# An antibody interface with the Sm-like protein LSm6

The target was the U6 snRNA-associated Sm-like protein LSm6 of Saccharomycetales: MDTEEQKKTTNSVANYLSGITSSPVIVKLNNGFEYHGILSSIDGFMNIVLEKCSEQVGSKVVKNYNELFLRGNNVMYISQA

The starting binder was an antibody Fv: VH: QVQLQESGPGLVKPSETLSLTCTVSGFSDSYYEIHWVRQAPGKGLEWLGVINDIEETLYNTPFTSRLTISVDTSKNQFSLKLSSVTAADTAVYYCARAEGLRLEHWGQGTLVTVSS VL: EIVLTQSPDFQSVTPKEKVTITCRASQSVGTNLHWYQQKPDQSPKLLIKHASQLLSGIPSRFSGSGSGTDFTLTINSLEAEDAATYYCQQHLNGVYTFGQGTKLEIK

Backbone model:
């Protein structure tokens, strides 16, 4: 990632994310799994930390986590719940 | 338990390249982020950059033209190279491993002095 | 670029007093703000994550508050071992940024 691209991408992501931190979100992974939790942290690689998170497959809850780390390269999208 | 140790020469001449190594052990999962942070004498903490387990890097804006962070997977060693150093680059250099995107594990730090 | 500005830079304090340290971000970071303690000649230690969540093993006299741009670290009844430099830190924009630090000394 070059200097100009890194700076531009980082600022746009930061502005969006500041509005939804500490909010309920849904994180959809590329493999189809959904994670429903409180967005507590995100970084420049789009790695995500969720709190009070449920793992869902086809709307069925399959596991719960107090804190869950999700790798950015697996994330399809993040939406407000 | 995660352990980190910085190593490298303590003295570097102006205009040359500062080169440091961080040896990391004790991590049990496949994902990792190794960060470099420095602290000039009497000053605060300054984040330099990060490398992750697929060798993606991000650098603090002032350093993007001078900084290279890399890994030698055969030795489990992470490297920092900072080119064209001046006296302003004199600092204690730390490596740190993130957990949950927070810098929870730190090395002891190594002082590098830039002097003629 | 997100700049974190701490206040005060330095404070001389008496044990048992309440100490308040502030951190102001140049733009909103939500609750993505963490506090570190660094004792002399030691590496930094994470105290508080996500503005207000104490890490395990951190004494309850420490607390954090705030969201958006204004954050506070409070030590309700200072102990001698709390003499250290305190840093706020954010990474919402993908770049890890520290405040300039607040040094506490015991009178």
């Amino acid at each position: 990632m070059d200097t100009e691209e890194q700076k531009k991408t980082t600022n746009s992501v930061a502005n969006y994310l500041s509005g939804i931190t500490s909010s309920p979100v849904i994180v959809k992974l590329n493999n189809g799994f959904e994670y429903h939790g409180i967005l507590s942290s995100i970084d420049g690689f789009m790695n995500i930390v969720l709190e009070k998170c449920s793992e869902q497959v086809g709307s069925k809850v399959v596991k719960n986590y107090n804190e869950l780390f999700l790798r950015g390269n697996n994330v399809m999208y993040i939406s407000q719940a | 338990q995660v352990q980190l140790q910085e190593s490298g020469p303590g003295l570097v001449k102006p205009s040359e390249t500062l080169s440091l190594t961080c040896t990391v052990s004790g991590f049990s999962d496949s994902y990792y982020e190794i960060h470099w942070v420095r602290q000039a004498p009497g000053k605060g903490l300054e984040w330099l950059g990060v490398i992750n387990d697929i060798e993606e890097t991000l650098y603090n804006t002032p350093f993007t033209s001078r900084l290279t962070i890399s890994v030698d997977t055969s030795k489990n060693q992470f490297s920092l190279k900072l080119s064209s150093v001046t006296a302003a680059d004199t600092a204690v250099y730390y490596c740190a491993r993130a957990e949950g995107l927070r810098l929870e594990h730190w090395g002891q730090g190594t002082l590098v002095t830039v002097s003629s | 670029e997100i700049v974190l500005t701490q206040s005060p830079d330095f404070q001389s304090v008496t044990p048992k007093e309440k100490v308040t340290i502030t951190c102001r971000a140049s733009q909103s970071v939500g609750t993505n703000l963490h506090w570190y303690q660094q004792k002399p000649d030691q590496s930094p230690k994470l105290l508080i994550k996500h503005a207000s969540q104490l890490l395990s093993g951190i004494p309850s006299r420490f607390s954090g508050s705030g969201s958006g741009t204004d954050f506070t670290l409070t030590i309700n009844s200072l102990e001698a071992e709390d003499a250290a430099t305190y840093y706020c830190q954010q990474h919402l924009n993908g770049v890890y940024t520290f405040g300039q630090g607040t040094k506490l000394e015991i009178k």

Heavy- and light-chain residues carry the prefixes H: and L:, target residues carry none, and numbering is sequential along each chain. None of these antibodies was made or assayed, and all structures and binding outcomes were computed.

The site lay mainly on the target's strands, where hydrophobic Ile42, Val49 and Phe69 sat among polar residues and the acids Asp43, Glu51 and Glu67. Loops contributed Phe45 and Arg71, and a helix supplied Ala14 and Ser18. Each step modified the best design so far, called the template, and was compared with it.

## The strand surface and the helix

Step 1 combined H:Asp53Trp and H:Tyr59His in CDR-H2 with H:Leu101Tyr in CDR-H3, and computed binding went down sharply. In the template, H:Asp53 formed a salt bridge with Arg71, H:Tyr59 made a backbone hydrogen bond to Gln6, and H:Leu101 nestled among Ser41, Ile42, Asp43, Asn47, Val49 and Phe69. The variant could not be placed reliably, so a lost charge pair and crowding by tyrosine remained conjectures.

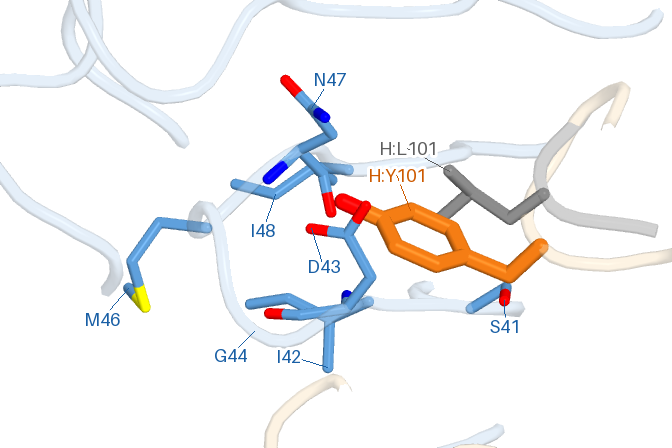
H:Leu101Tyr is overlaid on the template's pose near Ser41, Ile42, Asp43 and Asn47, with the old side chain gray, the new one orange and the target's residues blue. Throughout, dashed lines are the polar contacts of just the one model drawn; the discussion ignores those that don't recur across predictions.

In step 2, H:Tyr31Ala in CDR-H1 and L:Leu92Gln in CDR-L3 together reduced predicted binding. The tyrosine had rested against Phe69 and Arg71 and hydrogen-bonded to Asn47, while the leucine lay against Ala14 and Ser18. Both substitutions removed nonpolar surface, a plausible cost, although the variant's pose was too uncertain to confirm it.

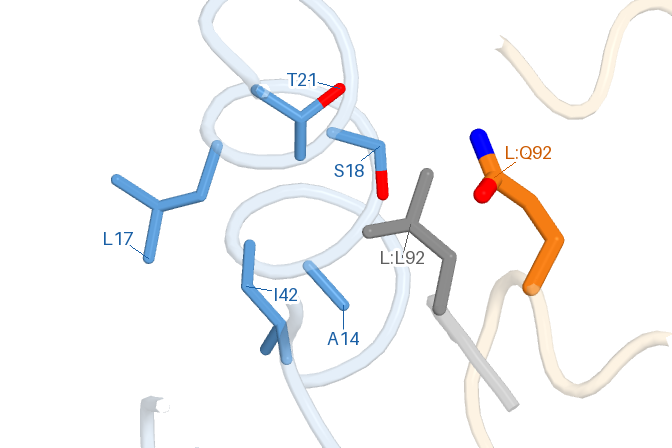
L:Leu92Gln is shown with Ala14, Leu17 and Ser18.

Step 3 introduced H:Glu33Gln in CDR-H1 and L:Asn32Val in CDR-L1, and the variant was predicted to bind more tightly. The glutamate had hydrogen-bonded to Asn47 but sat near the like-charged Asp43. Glutamine, similar in size and neutral, bonded to Asp43 instead and kept the contact with Phe45. The valine rested on Thr21, whereas asparagine had only grazed Ser41 and Ile42. Relief of repulsion probably helped, though neither substitution was isolated. Both entered the template.

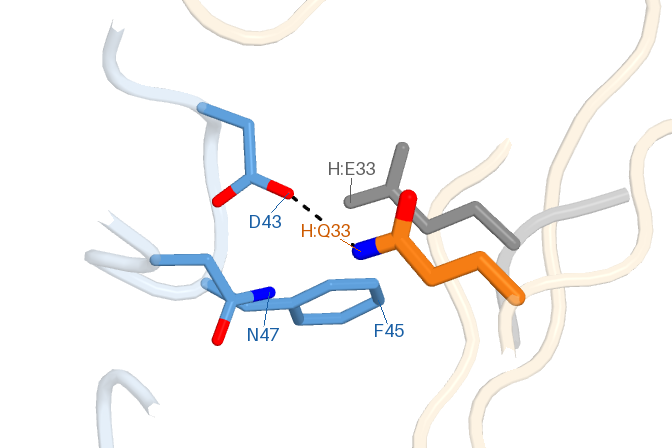
H:Glu33Gln is shown with Asp43, Phe45 and Asn47.

With H:Leu58Gly in CDR-H2 and L:Leu92Asp and L:Asn93Phe in CDR-L3, step 4 scored below the template. Phenylalanine exchanged a contact with Thr10 for Ala14, Leu17 and Ile42, adding backbone hydrogen bonds to Ile42 and Gly44. However, glycine gave up most of the contact with Gly44 and Phe45, aspartate largely left the helix, and L:His91 lost its bond to Ser41. These losses apparently outweighed the gains.

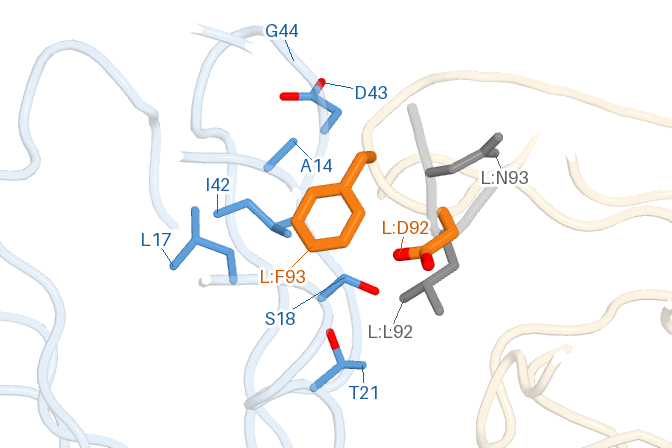
L:Asn93Phe and L:Leu92Asp appear near Ala14, Leu17, Ser18 and Ile42, with the template overlaid on the new pose.

Step 5 made the single CDR-H3 substitution H:Leu101Lys and came out far behind in the prediction. No dependable pose emerged. Because the leucine had occupied a patch containing Ile42, Val49 and Phe69, the likely difficulty was burying a charge where a compact hydrophobic group had fitted.

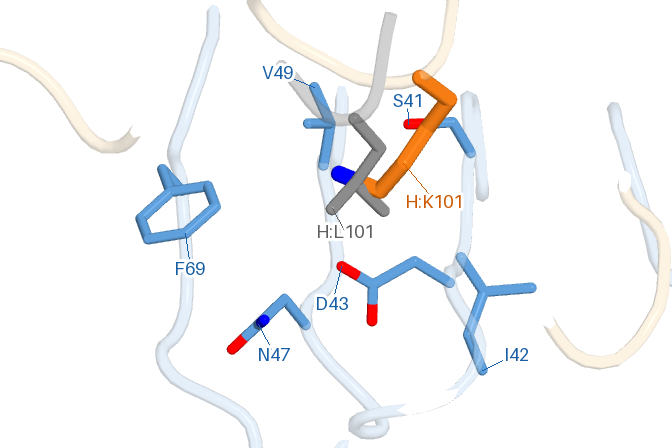
H:Leu101Lys is shown among Ile42, Asp43, Val49 and Phe69.

## The loops around Thr21, Phe45 and Arg71

Step 6 joined H:Asp53Tyr and H:Thr57Tyr in CDR-H2 to L:Gly30Thr in CDR-L1, and computed binding went down. The salt bridge to Arg71 became a hydrogen bond, and H:Tyr57 only skimmed Phe45, as threonine had. L:Thr30 settled against Thr21, but neighbouring binder residues lost contacts with Thr21, Ala14 and Phe45. Removing the charge opposite Arg71 was one plausible cause.

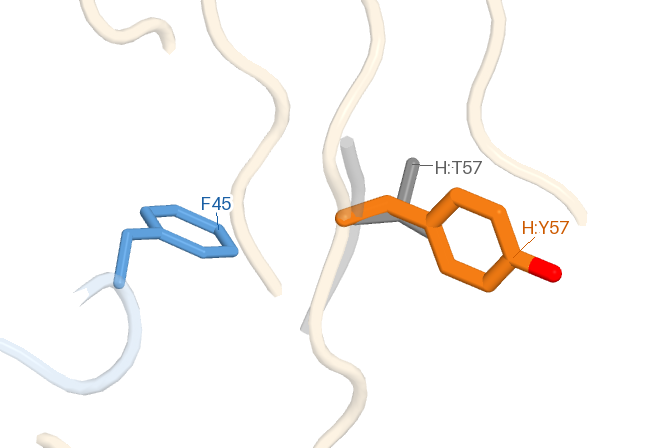
H:Thr57Tyr appears beside Phe45, with the template overlaid on the new pose.

The step 7 variant, carrying H:Leu58Ser, L:Gly30Tyr and L:Leu92Asp, was predicted to bind more weakly. Tyrosine extended CDR-L1 across Ser18, Gly19 and Thr21, and both it and the aspartate hydrogen-bonded to Ser18. In exchange, the leucines' contacts with Gly44, Ala14 and Leu17 disappeared, and H:Gln33 parted from Phae45. The new interactions may not have repaid the lost hydrophobic packing.

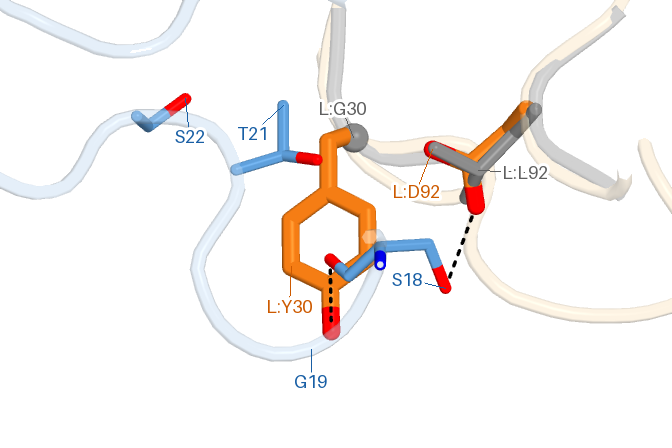
L:Leu92Asp and L:Gly30Tyr appear near Ser18, Gly19 and Thr21, with the template overlaid on the new pose.

## The Val49 region and the polar rim

In step 8, H:Gly100Leu in CDR-H3 improved predicted binding. Glycine had scarcely reached Val49, whereas leucine lay against Val49, Glu67 and Phe69. As the only substitution, it accounted for the gain, probably by extending the nonpolar surface already covered by H:Leu101. It was carried forward.

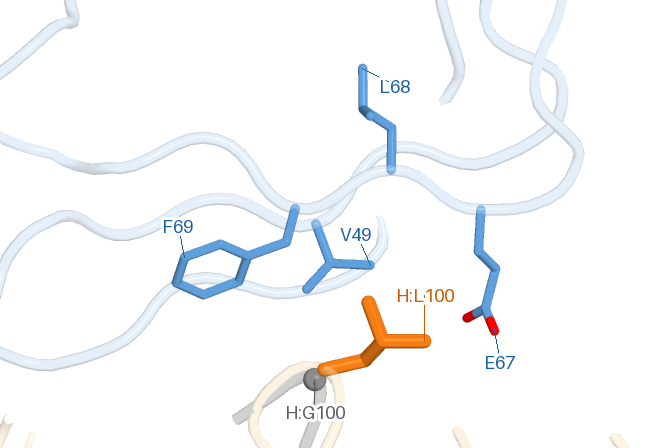
H:Gly100Leu is shown with Val49, Glu67 and Phe69.

Step 9, H:Glu55Gly in CDR-H2, left predicted binding essentially unchanged. Neither residue maintained contact with the target, and the template kept its glutamate.

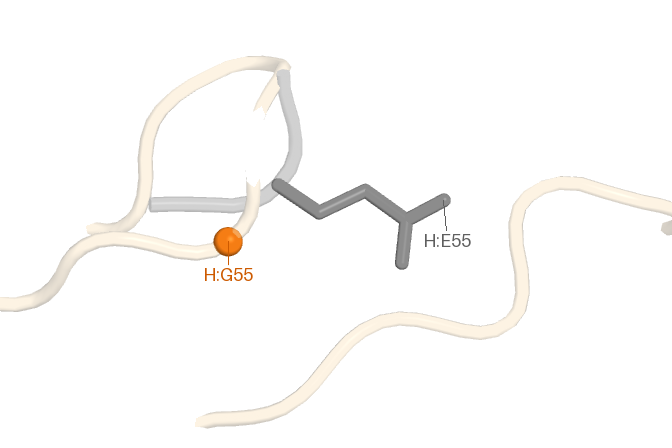
H:Glu55Gly is shown with no target residue near enough to draw.

Step 10 paired L:Gln53Lys in CDR-L2 with L:Leu92Asp and scored about level with the template. A hydrogen bond to Glu51 became a salt bridge, while the aspartate kept Ser18 but not Ala14 or Leu17. The pose shifted, bringing Ser41 against L:Val32 and away from H:Leu101 and L:His91. The effects may have cancelled or both been small, and neither substitution was retained.

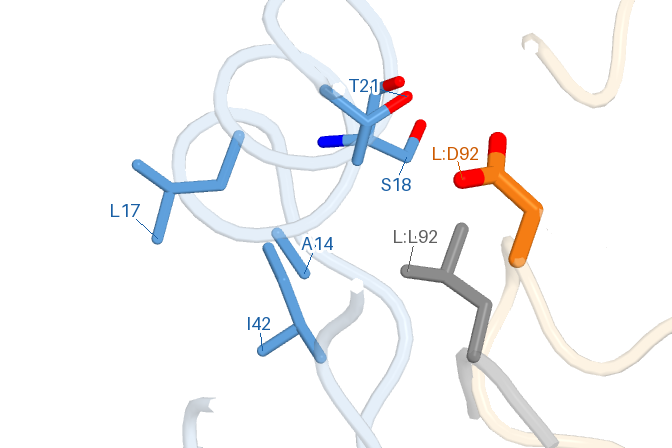
L:Leu92Asp is shown with Ala14, Leu17 and Ser18.

In step 11, H:Ser30Thr in CDR-H1 and H:Ile54Glu in CDR-H2 made little difference to computed binding. Threonine, like serine, only brushed Arg71. Glutamate turned marginal contacts into a salt bridge with Arg71 and a hydrogen bond to Asn73, so the contacts did not explain the flat result. The template stood.

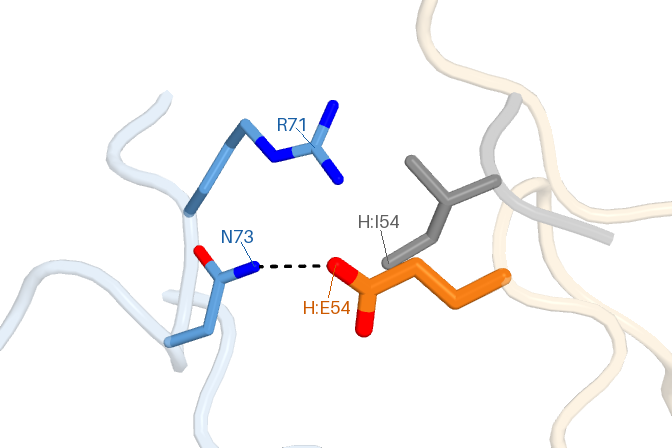
H:Ile54Glu is shown with Arg71 and Asn73.

## The flanks at Phe69 and Ser18

Step 12 combined H:Tyr31Phe in CDR-H1, L:Gly30Ser in CDR-L1 and L:His91Asn in CDR-L3, and came out ahead in the prediction. Phenylalanine preserved the ring against Phe69 and Arg71. Serine met Thr21 and hydrogen-bonded to Ser22, where glycine had offered little. Asparagine gave up histidine's contacts with Ser41 and Asp43, and heavy-chain packing around Gly44 and Phe45 thinned. The serine made the clearest new contacts, but credit could not be assigned. All three joined the template.

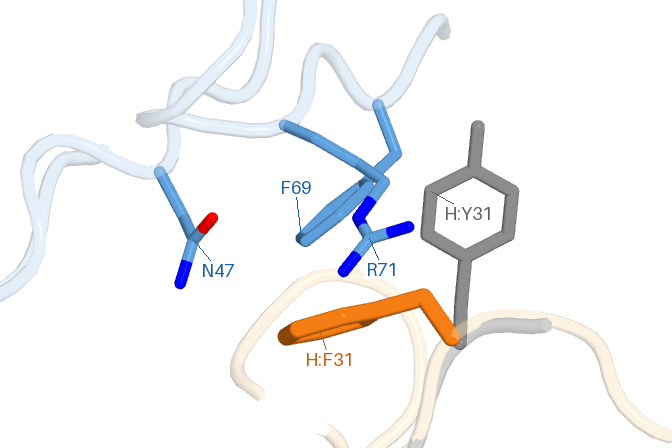
H:Tyr31Phe appears with Asn47, Phe69 and Arg71, with the preceding template overlaid on the new pose.

With H:Asp53Trp, the reversion L:Val32Asn and L:Leu92Asn, step 13 scored far below the template. Tryptophan spread over Asn47, Phe69 and Arg71 at the expense of the salt bridge. L:Asn32 bonded to the backbone of Ser40, which valine had hardly reached, and L:Asn92 replaced packing against Ser18 with hydrogen bonds to its backbone and to Thr21. The decline despite these additions again suggested a role for the charge of H:Asp53, although that position was never varied alone.

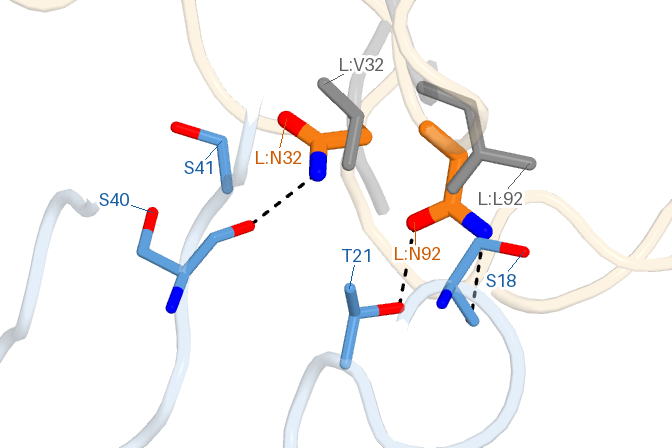
L:Leu92Asn and L:Val32Asn are shown with Ser18, Thr21, Ser40 and Ser41.

## The target's aromatic side chains

Step 14 shortened a CDR-H2 side chain through H:Leu58Ala, and computed binding held roughly steady. Alanine still met Phe45, although H:Val50 no longer did. The leucine was retained, but its bulk appeared dispensable, which cautioned against blaming steps 4 and 7 on side-chain size here.

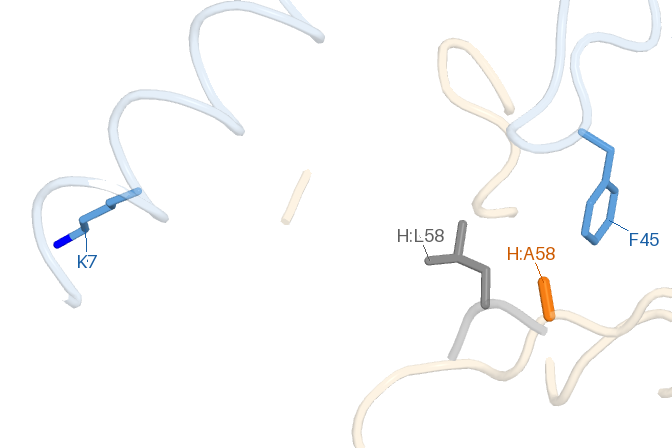
H:Leu58Ala is shown with Lys7 and Phe45.

The reversion H:Phe31Tyr in step 15 also left predicted binding about the same. Either ring lay against Phe69 and Arg71, and phenylalanine stayed. The hydroxyl thus seemed unimportant, pointing to the light-chain pair as the likelier source of the gain in step 12.

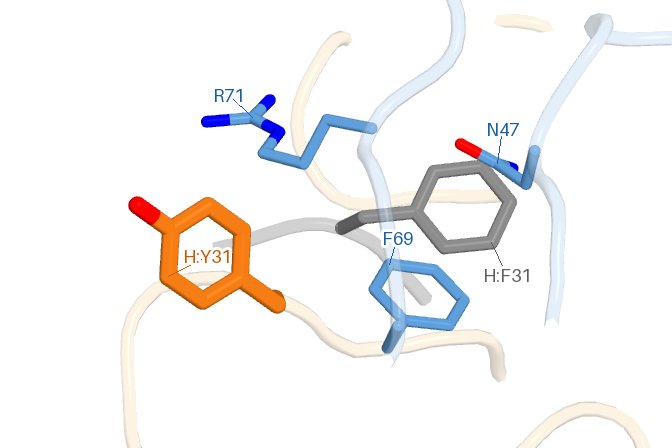
H:Phe31Tyr is shown with Asn47, Phe69 and Arg71.

Step 16, H:Val50Ile in CDR-H2, came out roughly even in the prediction and was not adopted. Isoleucine lost valine's contact with Phe45, and H:Gln33 lost its bond to Asp43. This suggested that any benefit of H:Gln33 owed more to the absent charge than to that bond.

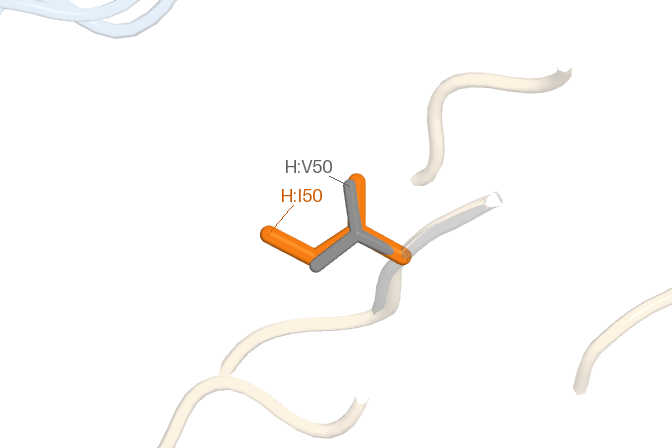
H:Val50Ile appears with the template overlaid on the new pose and no target residue near enough to draw.

## The helix face and Glu67

In step 17, H:Thr57Met in CDR-H2 and L:Asn93Leu in CDR-L3 produced no appreciable change in computed binding. Methionine remained at the fringe of Phe45, while leucine engaged Ala14 and Leu17 where asparagine had made only glancing contacts. H:Val50 parted from Phe45. The added packing on the helix brought no net benefit, and the template was kept.

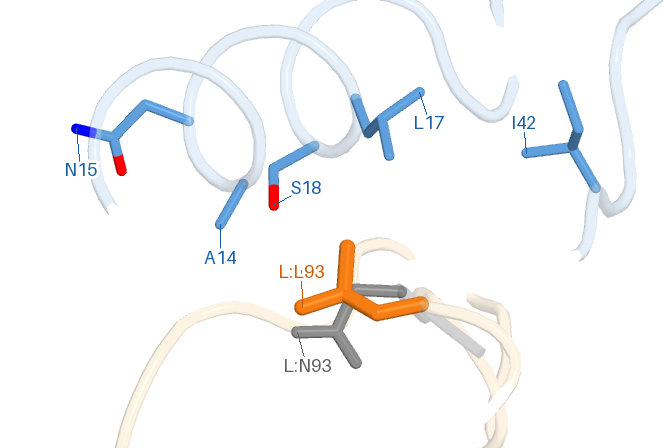
L:Asn93Leu is shown with Ala14, Leu17 and Ile42.

Step 18 coupled H:Arg102Lys in CDR-H3 with L:Asn93Met, and the variant was predicted to bind far more weakly. Methionine gained contact with Ala14, but lysine, despite its positive charge, did not keep the salt bridge to Glu67. Arginine's longer reach and forked guanidinium group may have been needed. Since the similarly hydrophobic L:Leu93 had been tolerated, the lysine was the likelier cause, though it was not isolated.

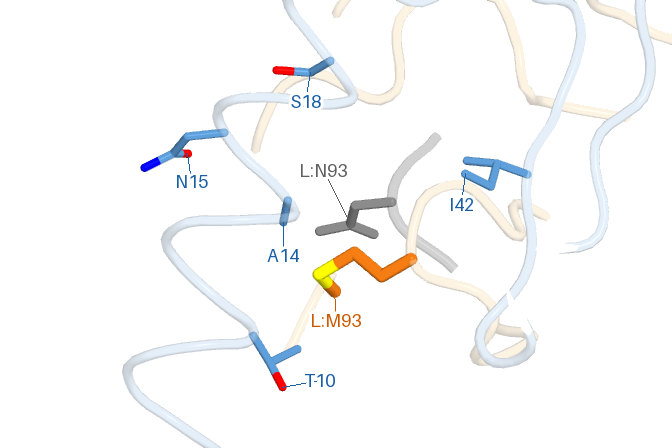
L:Asn93Met is shown with Thr10, Ala14 and Ser18.

## The interface as a whole

The best design was the template established in step 12: VH: QVQLQESGPGLVKPSETLSLTCTVSGFSDSFYQIHWVRQAPGKGLEWLGVINDIEETLYNTPFTSRLTISVDTSKNQFSLKLSSVTAADTAVYYCARAELLRLEHWGQGTLVTVSS VL: EIVLTQSPDFQSVTPKEKVTITCRASQSVSTVLHWYQQKPDQSPKLLIKHASQLLSGIPSRFSGSGSGTDFTLTINSLEAEDAATYYCQQNLNGVYTFGQGTKLEIK

It carried H:Tyr31Phe, H:Glu33Gln, H:Gly100Leu, L:Gly30Ser, L:Asn32Val and L:His91Asn. Its interface was modelled with confidence, and its predicted binding stood far above that of the starting antibody.

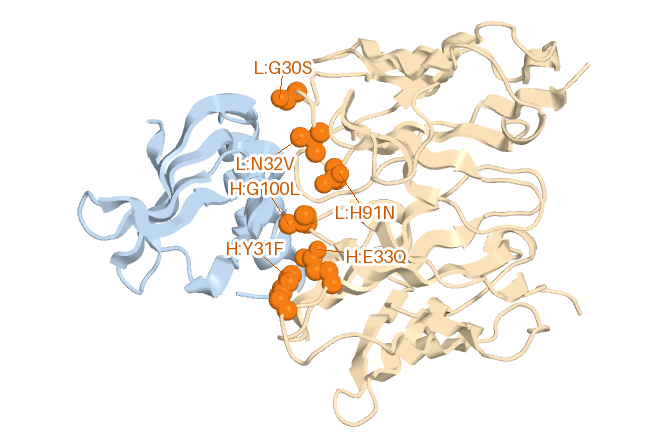
The whole final complex is shown with the target pale blue, the binder pale orange and the side chains that differ from the start as orange spheres.

The predictions favored a hydrophobic centre, with H:Leu100 and H:Leu101 covering Val49 and Phe69 and either H:Phe31 or H:Tyr31 alongside. Around it they favored complementary charges, H:Asp53 opposite Arg71 and H:Arg102 opposite Glu67, and a neutral H:Gln33 beside Asp43. On the light chain, the preferred combination placed the small, polar L:Ser30 at Thr21 and Ser22 and kept L:Leu92 against the helix.

The clearest thing to avoid was lysine in place of H:Leu101. Combinations that replaced H:Asp53 with an aromatic residue, exchanged H:Arg102 for lysine or removed the ring of H:Tyr31 were also disfavored. Modest changes around Phe45 were tolerated, while extra salt bridges at the rim and a larger hydrophobic residue in place of L:Asn93 brought no predicted gain in the combinations examined.